# Mutating a minibinder against ribosomal RNA large subunit methyltransferase H

Target, bacterial ribosomal RNA large subunit methyltransferase H: MLRIRFLWIGRTQEPYLQEGLKIYQQRLQHYAHIVTEEIKPQRRWQSLPEIIRKQIETKALRERLLPDEQSILLDEQGQQLDSVGLSRWLENFHLQSVPQITFMVGGPYGVDCEEFPQHTKRISLSPMTFSHQMVRLILLEQVYRAFTILNGEPYHHR

Starting binder, a three-helix design of 64 residues: SFLAYMLSKLNETKYPKEIIEAVIAADDEVEKRRGDDDDDEDDEELLEAFIELAEKAIAKILSQ

The predicted pose of the binder on its target:
Amino acid sequence: MLRIRFLWIGRTQEPYLQEGLKIYQQRLQHYAHIVTEEIKPQRRWQSLPEIIRKQIETKALRERLLPDEQSILLDEQGQQLDSVGLSRWLENFHLQSVPQITFMVGGPYGVDCEEFPQHTKRISLSPMTFSHQMVRLILLEQVYRAFTILNGEPYHHR
Amino acid sequence: SFLAYMLSKLNETKYPKEIIEAVIAADDEVEKRRGDDDDDEDDEELLEAFIELAEKAIAKILSQ
């Protein structure tokens, strides 16, 4: 069974997003060992300019990565995948016996993609722009959808 | 605070890149002091240490 970590900075604020994340986290536990890790934002970061906060938040995400895991960064300039494409990635990671997959979601300032390990994959779930916290829910729903495709379950149509 | 003022003027300073790097280095040093226990009671001490380190480094940069 795959081990999947979702990693981002700070708690999800809106109640409807909290409930949605809970639903999809519970559904995902059927397919994988799921962990959500929320890096506690530091008080000293609140008043920093965006350029500095972006670099500090990038470093905080990078430092949580383990040396032998497969990390995946959500990035608008990343490789665009459809739902079948994401399902094939998950299948390949399982076949390769990857010990853990970590999906990272950046904050509102984005991340400095060049600061991540060279083997970190960069994906885009849509050419559209979503709020950084809405992307959390979209990510979990899309990972769930990819598992239903792999198991031939009637959730994904087409 | 002097730190907040200097950061609000980052686009107007002679050494913006050096100041950014100094602030990040101050954050790194404070992060080394934060133990495994992320207790909120350390936040005020860490904030004060961060401000002190950052202001000292910025003052040195501006005095060159």
């Amino acid at each position: 069974m795959l081990r999947i970590r979702f990693l981002w900075i700070g708690r999800t604020q809106e109640p409807y997003l909290q409930e949605g994340l809970k639903i999809y986290q519970q559904r995902l536990q059927h397919y994988a060992h799921i962990v959500t890790e929320e890096i506690k934002p530091q008080r000293r970061w609140q008043s920093l300019p965006e350029i500095i906060r972006k670099q500090i938040e990038t470093k905080a995400l990078r430092e949580r990565l383990l040396p032998d895991e497969q990390s995946i960064l959500l990035d608008e300039q990343g490789q665009q995948l459809d739902s079948v494409g994401l399902s094939r990635w998950l299948e390949n990671f399982h076949l390769q016996s990857v010990p853990q997959i970590t999906f990272m979601v950046g904050g509102p300032y984005g991340v400095d993609c060049e600061e991540f390990p060279q083997h970190t994959k960069r994906i885009s779930l849509s050419p559209m722009t979503f709020s950084h916290q809405m992307v959390r829910l979209i990510l979990l729903e899309q990972v769930y959808r990819a598992f239903t495709i792999l198991n031939g379950e009637p959730y994904h149509h087409r | 605070s002097f730190l907040a003022y200097m950061l609000s003027k980052l686009n107007e300073t002679k050494y913006p890149k050096e100041i950014i790097e100094a602030v990040i280095a101050a954050d790194d040093e404070v992060e080394k002091r934060r133990g495994d226990d992320d207790d909120d009671e350390d936040d005020e001490e860490l904030l004060e240490a961060f401000i002190e380190l950052a202001e000292k480094a910025i003052a040195k940069i501006l005095s060159q």

The site on the target combines basic residues (Lys40, Arg43, Arg44, Lys59) with a hydrophobic patch (Leu48, Pro49, Ile51, Ile52, Ile56). The starting binder meets it mainly through helices 2 and 3. Every structure and binding outcome here comes from computation rather than experiment.

Each variant mutates the best design so far and is compared with it.

## D38T

In the binder's loop, Asp38 makes a backbone hydrogen bond to target Lys40. In silico, D38T should leave affinity about where it is.

Thr38 has no lasting contact with the target, and binder Arg34 no longer sits near the like charge of target Arg64. The hydrogen bond may be worth little, or the two changes may offset each other. The starting design stays in place.

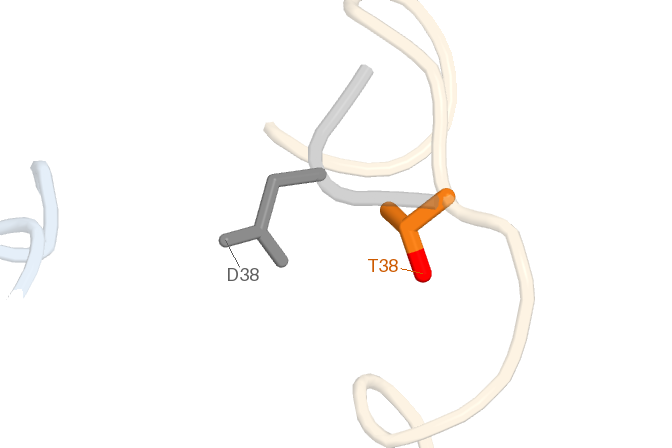
D38T, with the old binder laid onto the new pose, the old side chain gray and the new one orange; target residues, blue in the close-ups, are too distant to appear here. Dashes in these pictures mark polar contacts in a single prediction; the discussion ignores those that don't recur across predictions.

## D27L

Binder Asp27, on helix 2, forms a salt bridge with target Arg44, hydrogen-bonds to target Trp45 and rests against target Ile56. The model says D27L greatly weakens the interface.

No reliable bound arrangement emerges. Leucine is close to aspartate in size but can make neither polar interaction with its side chain, which probably accounts for the loss. Asp27 is kept.

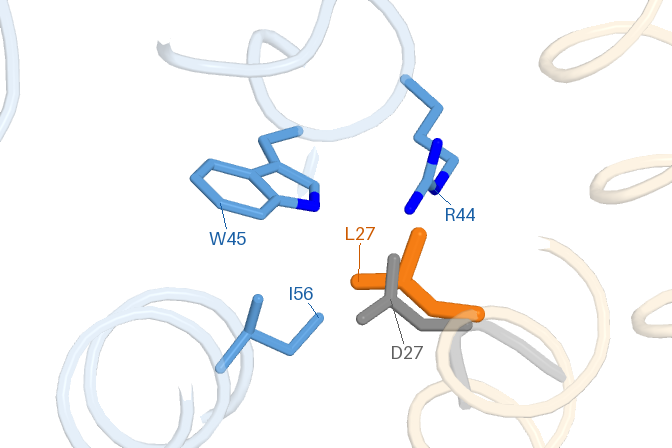
D27L laid onto the earlier design's pose, with target Arg44, Trp45 and Ile56.

## D38N + E44K + F50V

Binder Asp38 hydrogen-bonds to target Lys40, binder Glu44 pairs with target Arg43, and binder Phe50 lies against target Arg44 and Leu48. With D38N + E44K + F50V, the binder is predicted to hold the target far less firmly.

The model cannot place this variant with confidence, and it is dropped. A lysine facing an arginine could repel it, and valine fills much less space than phenylalanine, but the effects cannot be separated.

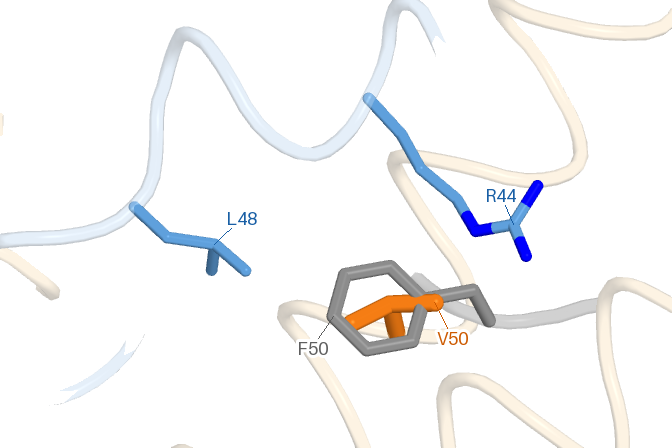
F50V, with target Arg44 and Leu48.

## D27Q + R34H + D43W

Binder Asp27 engages target Arg44, Trp45 and Ile56. Binder Arg34 is near target Arg64, and binder Asp43 grazes target Lys40 and Gln42. The computed consequence of D27Q + R34H + D43W for complex formation is a large loss.

There is no trustworthy pose to inspect. Removing the charge at binder position 27 is a plausible cause, as with D27L, although the histidine or the bulky tryptophan may contribute. None is retained.

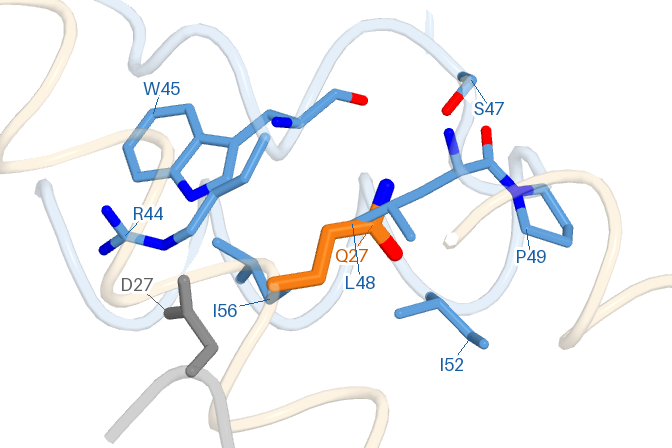
D27Q laid onto the earlier design's pose, among target residues including Arg44, Trp45 and Ile56.

## I20F + I24N + E31Y

Along binder helix 2, Ile20 contacts target Ile51 and Ile52, Ile24 meets target Gln55, and Glu31 forms a salt bridge with target Arg44. Following I20F + I24N + E31Y, the complex is expected to be much less stable.

The binder's placement becomes uncertain. Crowding by the phenylalanine, poorer packing by the asparagine and loss of the salt bridge are all possible reasons. The variant is set aside.

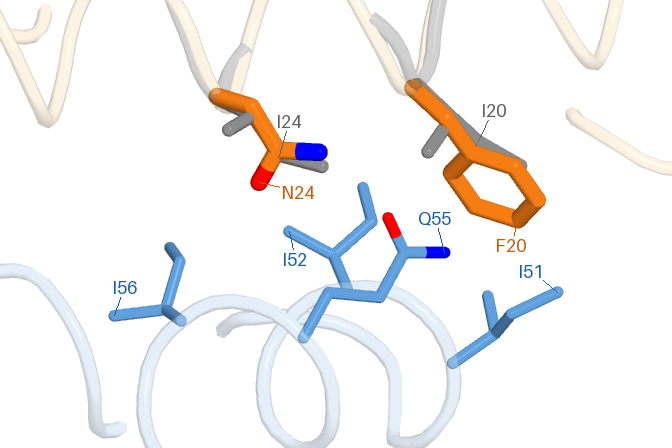
I20F and I24N laid onto the earlier design's pose, with target Ile51, Ile52, Gln55 and Ile56.

## E44D

Glu44, on binder helix 3, forms a salt bridge with target Arg43. In silico, E44D should make little difference to affinity.

The shorter Asp44 still reaches that arginine, so keeping the charge appears to preserve the interaction. Binder Asp38 also trades its backbone hydrogen bond to target Lys40 for a salt bridge. The mutation is not carried forward.

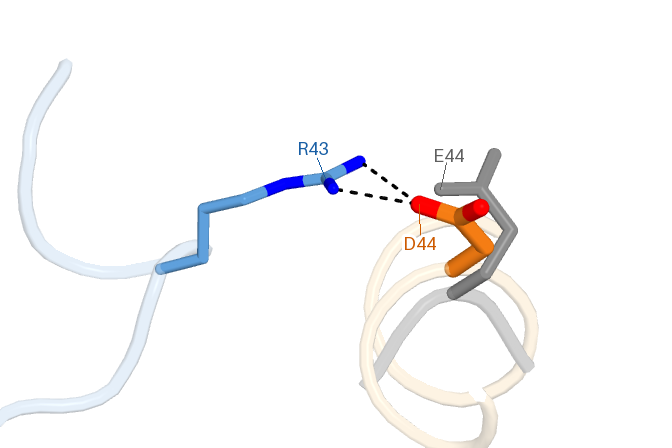
E44D, with target Arg43.

## V30Y + E31N + D43E

Binder Val30 and Glu31 both lie against target Arg44, the glutamate also pairing with its charge. Binder Asp43 only brushes target Lys40 and Gln42. According to the model, V30Y + E31N + D43E severely weakens the interface.

No dependable complex is predicted, and the variant is discarded. D43E is chemically mild, so the likelier explanation is added bulk and lost charge around target Arg44, though none of these mutations is tested alone.

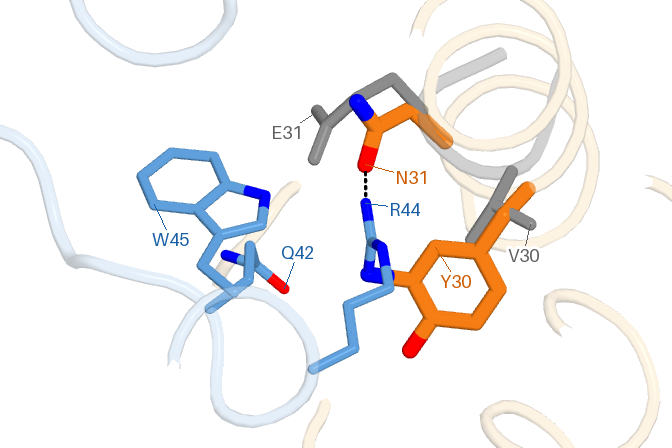
E31N and V30Y, with target Gln42, Arg44 and Trp45.

## L47D

Leu47, on binder helix 3, leans on target Arg43 and Arg44. With L47D, the binder is predicted to hold the target about as firmly.

Asp47 hardly reaches either arginine, perhaps because it is too short. Binder Asp38 and Asp40 release target Lys40, while binder Glu31 and Arg34 pick up target Gln42. That Arg34 also shifts from near target Arg64 to near target Arg44. Gains and losses may roughly cancel, and Leu47 stays.

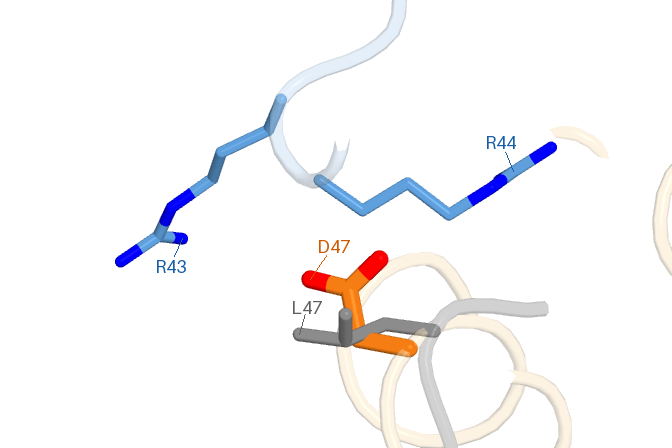
L47D, with target Arg43 and Arg44.

## D27F

An aromatic ring replaces binder Asp27, the partner of target Arg44, Trp45 and Ile56. For complex formation, the predicted result of D27F is a large loss.

The model finds no convincing pose. A ring can in principle stack on arginine or tryptophan, but here it seems no substitute for a small, charged hydrogen-bond acceptor. The mutation is rejected.

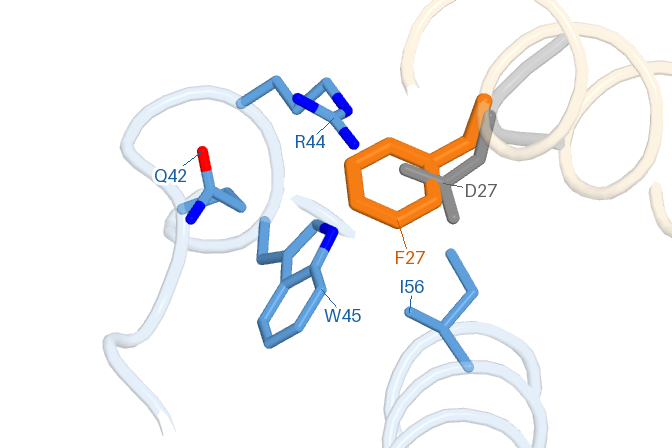
D27F laid onto the earlier design's pose, with target Gln42, Arg44, Trp45 and Ile56.

## L7M

Leu7, on binder helix 1, touches target Pro49. Following L7M, the modelled complex is about equally stable.

Met7 keeps that contact, suggesting that either hydrophobic side chain serves. Binder Leu3 now meets target Ser47, Leu48 and Pro49, while binder Glu44 loses its salt bridge to target Arg43 and binder Arg34 leaves target Arg64. The best design so far is unchanged.

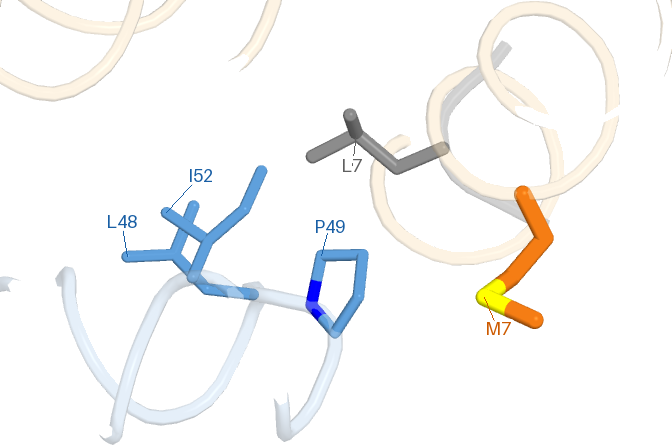
L7M, with target Leu48, Pro49 and Ile52.

## I20W + I24N + F50N

Binder Ile20 covers target Ile51 and Ile52, binder Ile24 meets target Gln55, and binder Phe50 contacts target Arg44 and Leu48. In silico, I20W + I24N + F50N should lower affinity sharply.

The bound geometry is unresolved. Two hydrophobic side chains become polar and a third grows much larger, which probably disrupts packing, although the share of each is unknown. All three mutations are dropped.

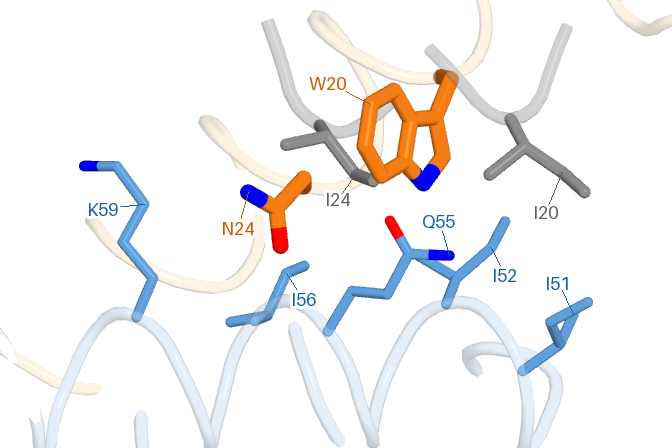
I20W and I24N laid onto the earlier design's pose, with target Ile51, Ile52, Gln55, Ile56 and Lys59.

## F50I

Phe50, on binder helix 3, rests against target Arg44 and Leu48. The model says F50I weakens the interface drastically.

It yields no credible pose, so hydrophobicity alone appears insufficient here. A broad, flat ring may cover the arginine and leucine in a way that a smaller, branched side chain cannot. Phe50 is kept.

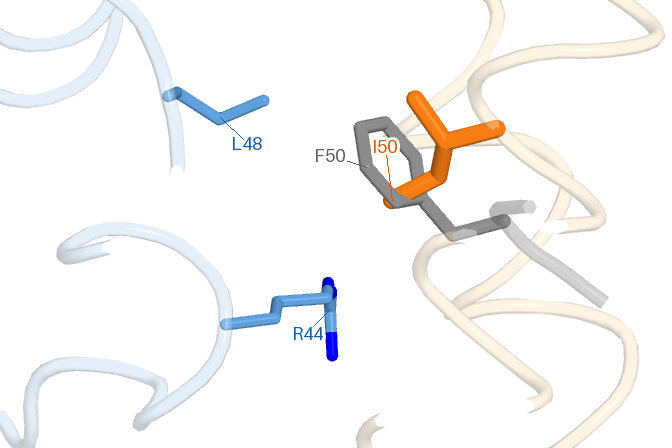
F50I, with target Arg44 and Leu48.

## L47P

Proline replaces binder Leu47, which contacts target Arg43 and Arg44. With L47P, the binder is expected to hold the target less firmly.

Pro47 touches only target Arg44. Binder Leu46 gains target Ser47, binder Arg34 moves toward target Gln42 and Arg44, and the bonds to target Lys40 disappear. L47D gives up the same bonds at no clear cost, so distortion of helix 3 by proline is the likelier cause. The variant is not kept.

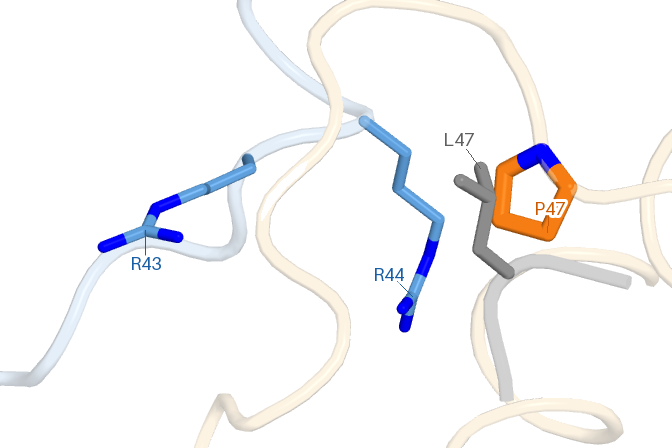
L47P, with target Arg43 and Arg44.

## I24V + E44I + L47E

Binder Ile24 touches target Gln55, binder Glu44 pairs with target Arg43, and binder Leu47 lies on target Arg43 and Arg44. Following I24V + E44I + L47E, the predicted stability of the complex is about the same.

Val24 contacts target Ile56, and Ile44 only skims target Arg43. Glu47 takes over that salt bridge while still touching target Arg44, so one acid may compensate for the other. Binder Asp38 loses its hydrogen bond, and binder Arg34 leaves target Arg64. The starting design remains the best design so far.

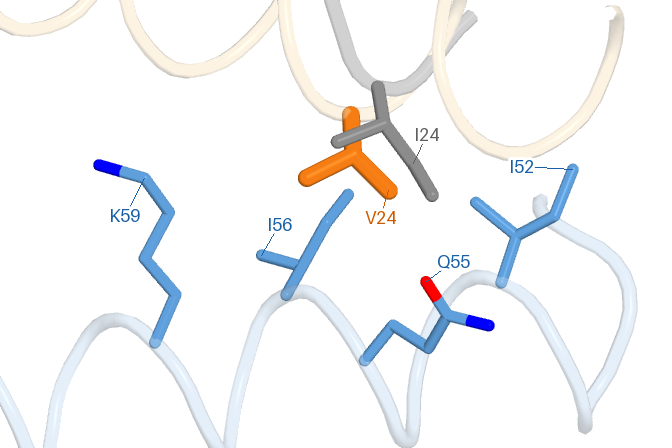
I24V, with target Ile52, Gln55, Ile56 and Lys59.

## D39G

Asp39, in the binder's loop, makes only glancing contact with target Lys40. The model says D39G leaves the interface essentially intact.

Gly39 is just as peripheral, which probably explains why the lost charge matters little. Binder Arg34 again moves away from target Arg64 without evident benefit. The mutation is not adopted.

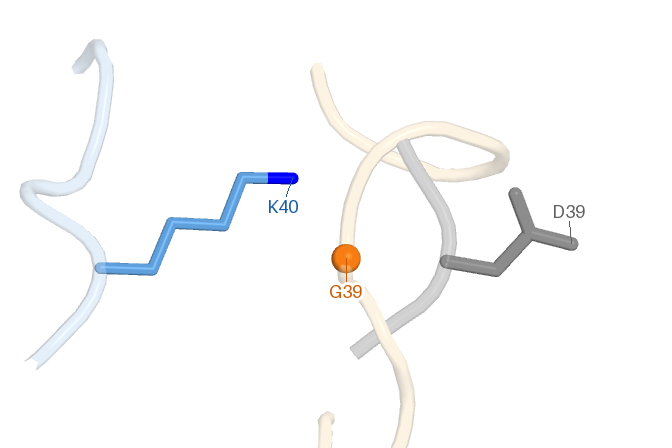
D39G, with target Lys40.

## D27Y + E31R + F50L

Binder Asp27, Glu31 and Phe50 all contact target Arg44, the two acids through salt bridges. In silico, D27Y + E31R + F50L should greatly reduce affinity.

The model offers no reliable placement, and the variant is discarded. It removes both acids, adds a positive charge and loses the Phe50 ring. The result fits the single mutations at binder positions 27 and 50 without singling out a cause.

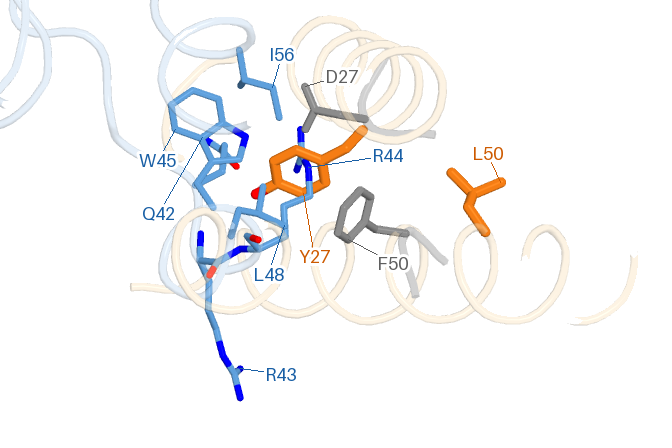
D27Y and F50L laid onto the earlier design's pose, with target residues including Arg44, Trp45, Leu48 and Ile56.

## L3K + I24V + L47E

Leu3, on binder helix 1, has no persistent target contact. Binder Ile24 meets target Gln55, and binder Leu47 rests on target Arg43 and Arg44. The model says L3K + I24V + L47E strengthens the interface, making this the best design so far.

Lys3 lies along target Ser47, Leu48 and Pro49, and Val24 contacts target Ile56. Glu47 touches target Arg44 and replaces binder Glu44 as the salt-bridge partner of target Arg43. Binder Met6 gains target Leu48 and Pro49, and binder Ile20 gains target Gln55. Binder Asp38 loses its hydrogen bond, and binder Arg34 leaves target Arg64.

Broader contact from helix 1 may explain the gain. However, the earlier variant containing I24V + L47E also carried E44I, so the comparison does not isolate L3K. All three mutations are carried forward.

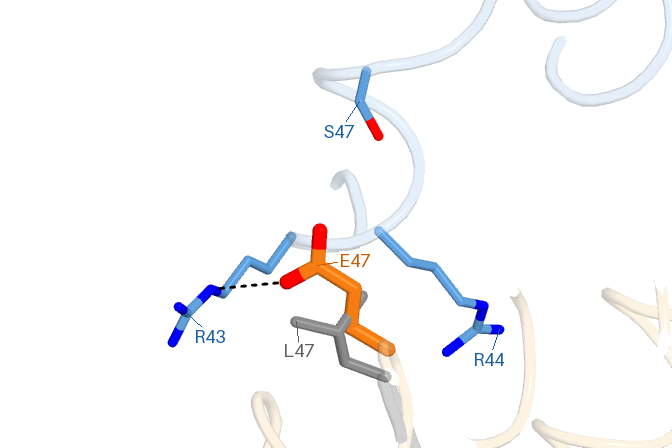
L47E, with target Arg43, Arg44 and Ser47.

## I58V

Ile58, on binder helix 3, makes no sustained contact with the target. With I58V added to L3K + I24V + L47E, the binder is predicted to hold the target more firmly.

Val58 also stays out of the interface. Elsewhere, binder Phe2, Leu10 and Val24 gain contacts with target Ser47, Ile52 and Lys59, respectively. Binder Met6 leaves target Leu48, and binder Asp28 stops packing against target Lys59 but keeps its salt bridge. No direct contact explains the gain, though a smaller side chain might let the helices settle differently. The mutation is kept.

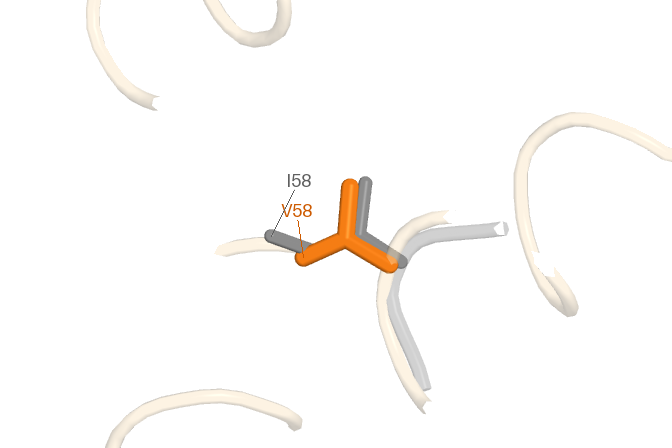
I58V, with no target residue near enough to be drawn.

## L3K + I24V + L47E + I58V

The best design overall, predicted to bind better than the start and modelled with a confident interface: SFKAYMLSKLNETKYPKEIIEAVVAADDEVEKRRGDDDDDEDDEELEEAFIELAEKAVAKILSQ

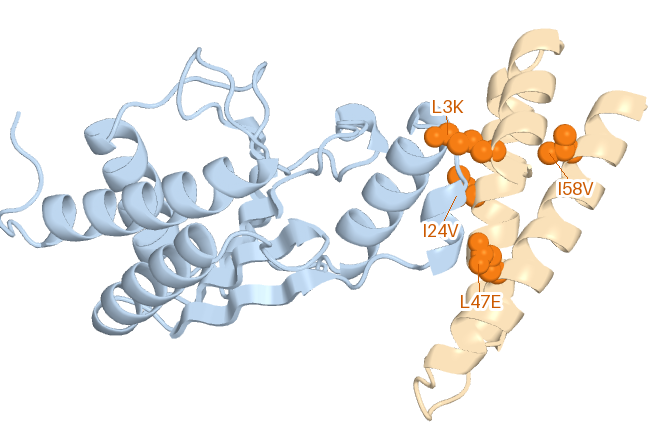
The whole final complex, with the target pale blue, the binder pale orange and the side chains that differ from the start as orange spheres.

## What this target wants from a binder

The predictions favor surrounding target Arg44 with acids and close packing, supplied by binder Asp27, Val30, Glu31, Glu47 and Phe50. Single mutations most clearly support aspartate at position 27 and an aromatic ring at 50. Support for Val30 and Glu31 comes only from combined mutations.

The favored design also sets binder Glu47, Asp28 and Asp40 against target Arg43, Lys59 and Lys40, respectively. Aliphatic side chains at binder positions 20, 23 and 24 cover target Ile51, Ile52 and Ile56. Helix 1 lays Lys3 and its hydrophobic neighbors across target Ser47 to Pro49, and away from the interface, valine is preferred to isoleucine at binder position 58.

The model tolerates the single changes tried at binder loop positions 38 and 39, and conservative swaps at 7 and 44. It disfavors hydrophobic replacements for Asp27, a smaller side chain at 50, proline at 47, and combinations that put aromatics at 20 or 30 while removing nearby packing or charge.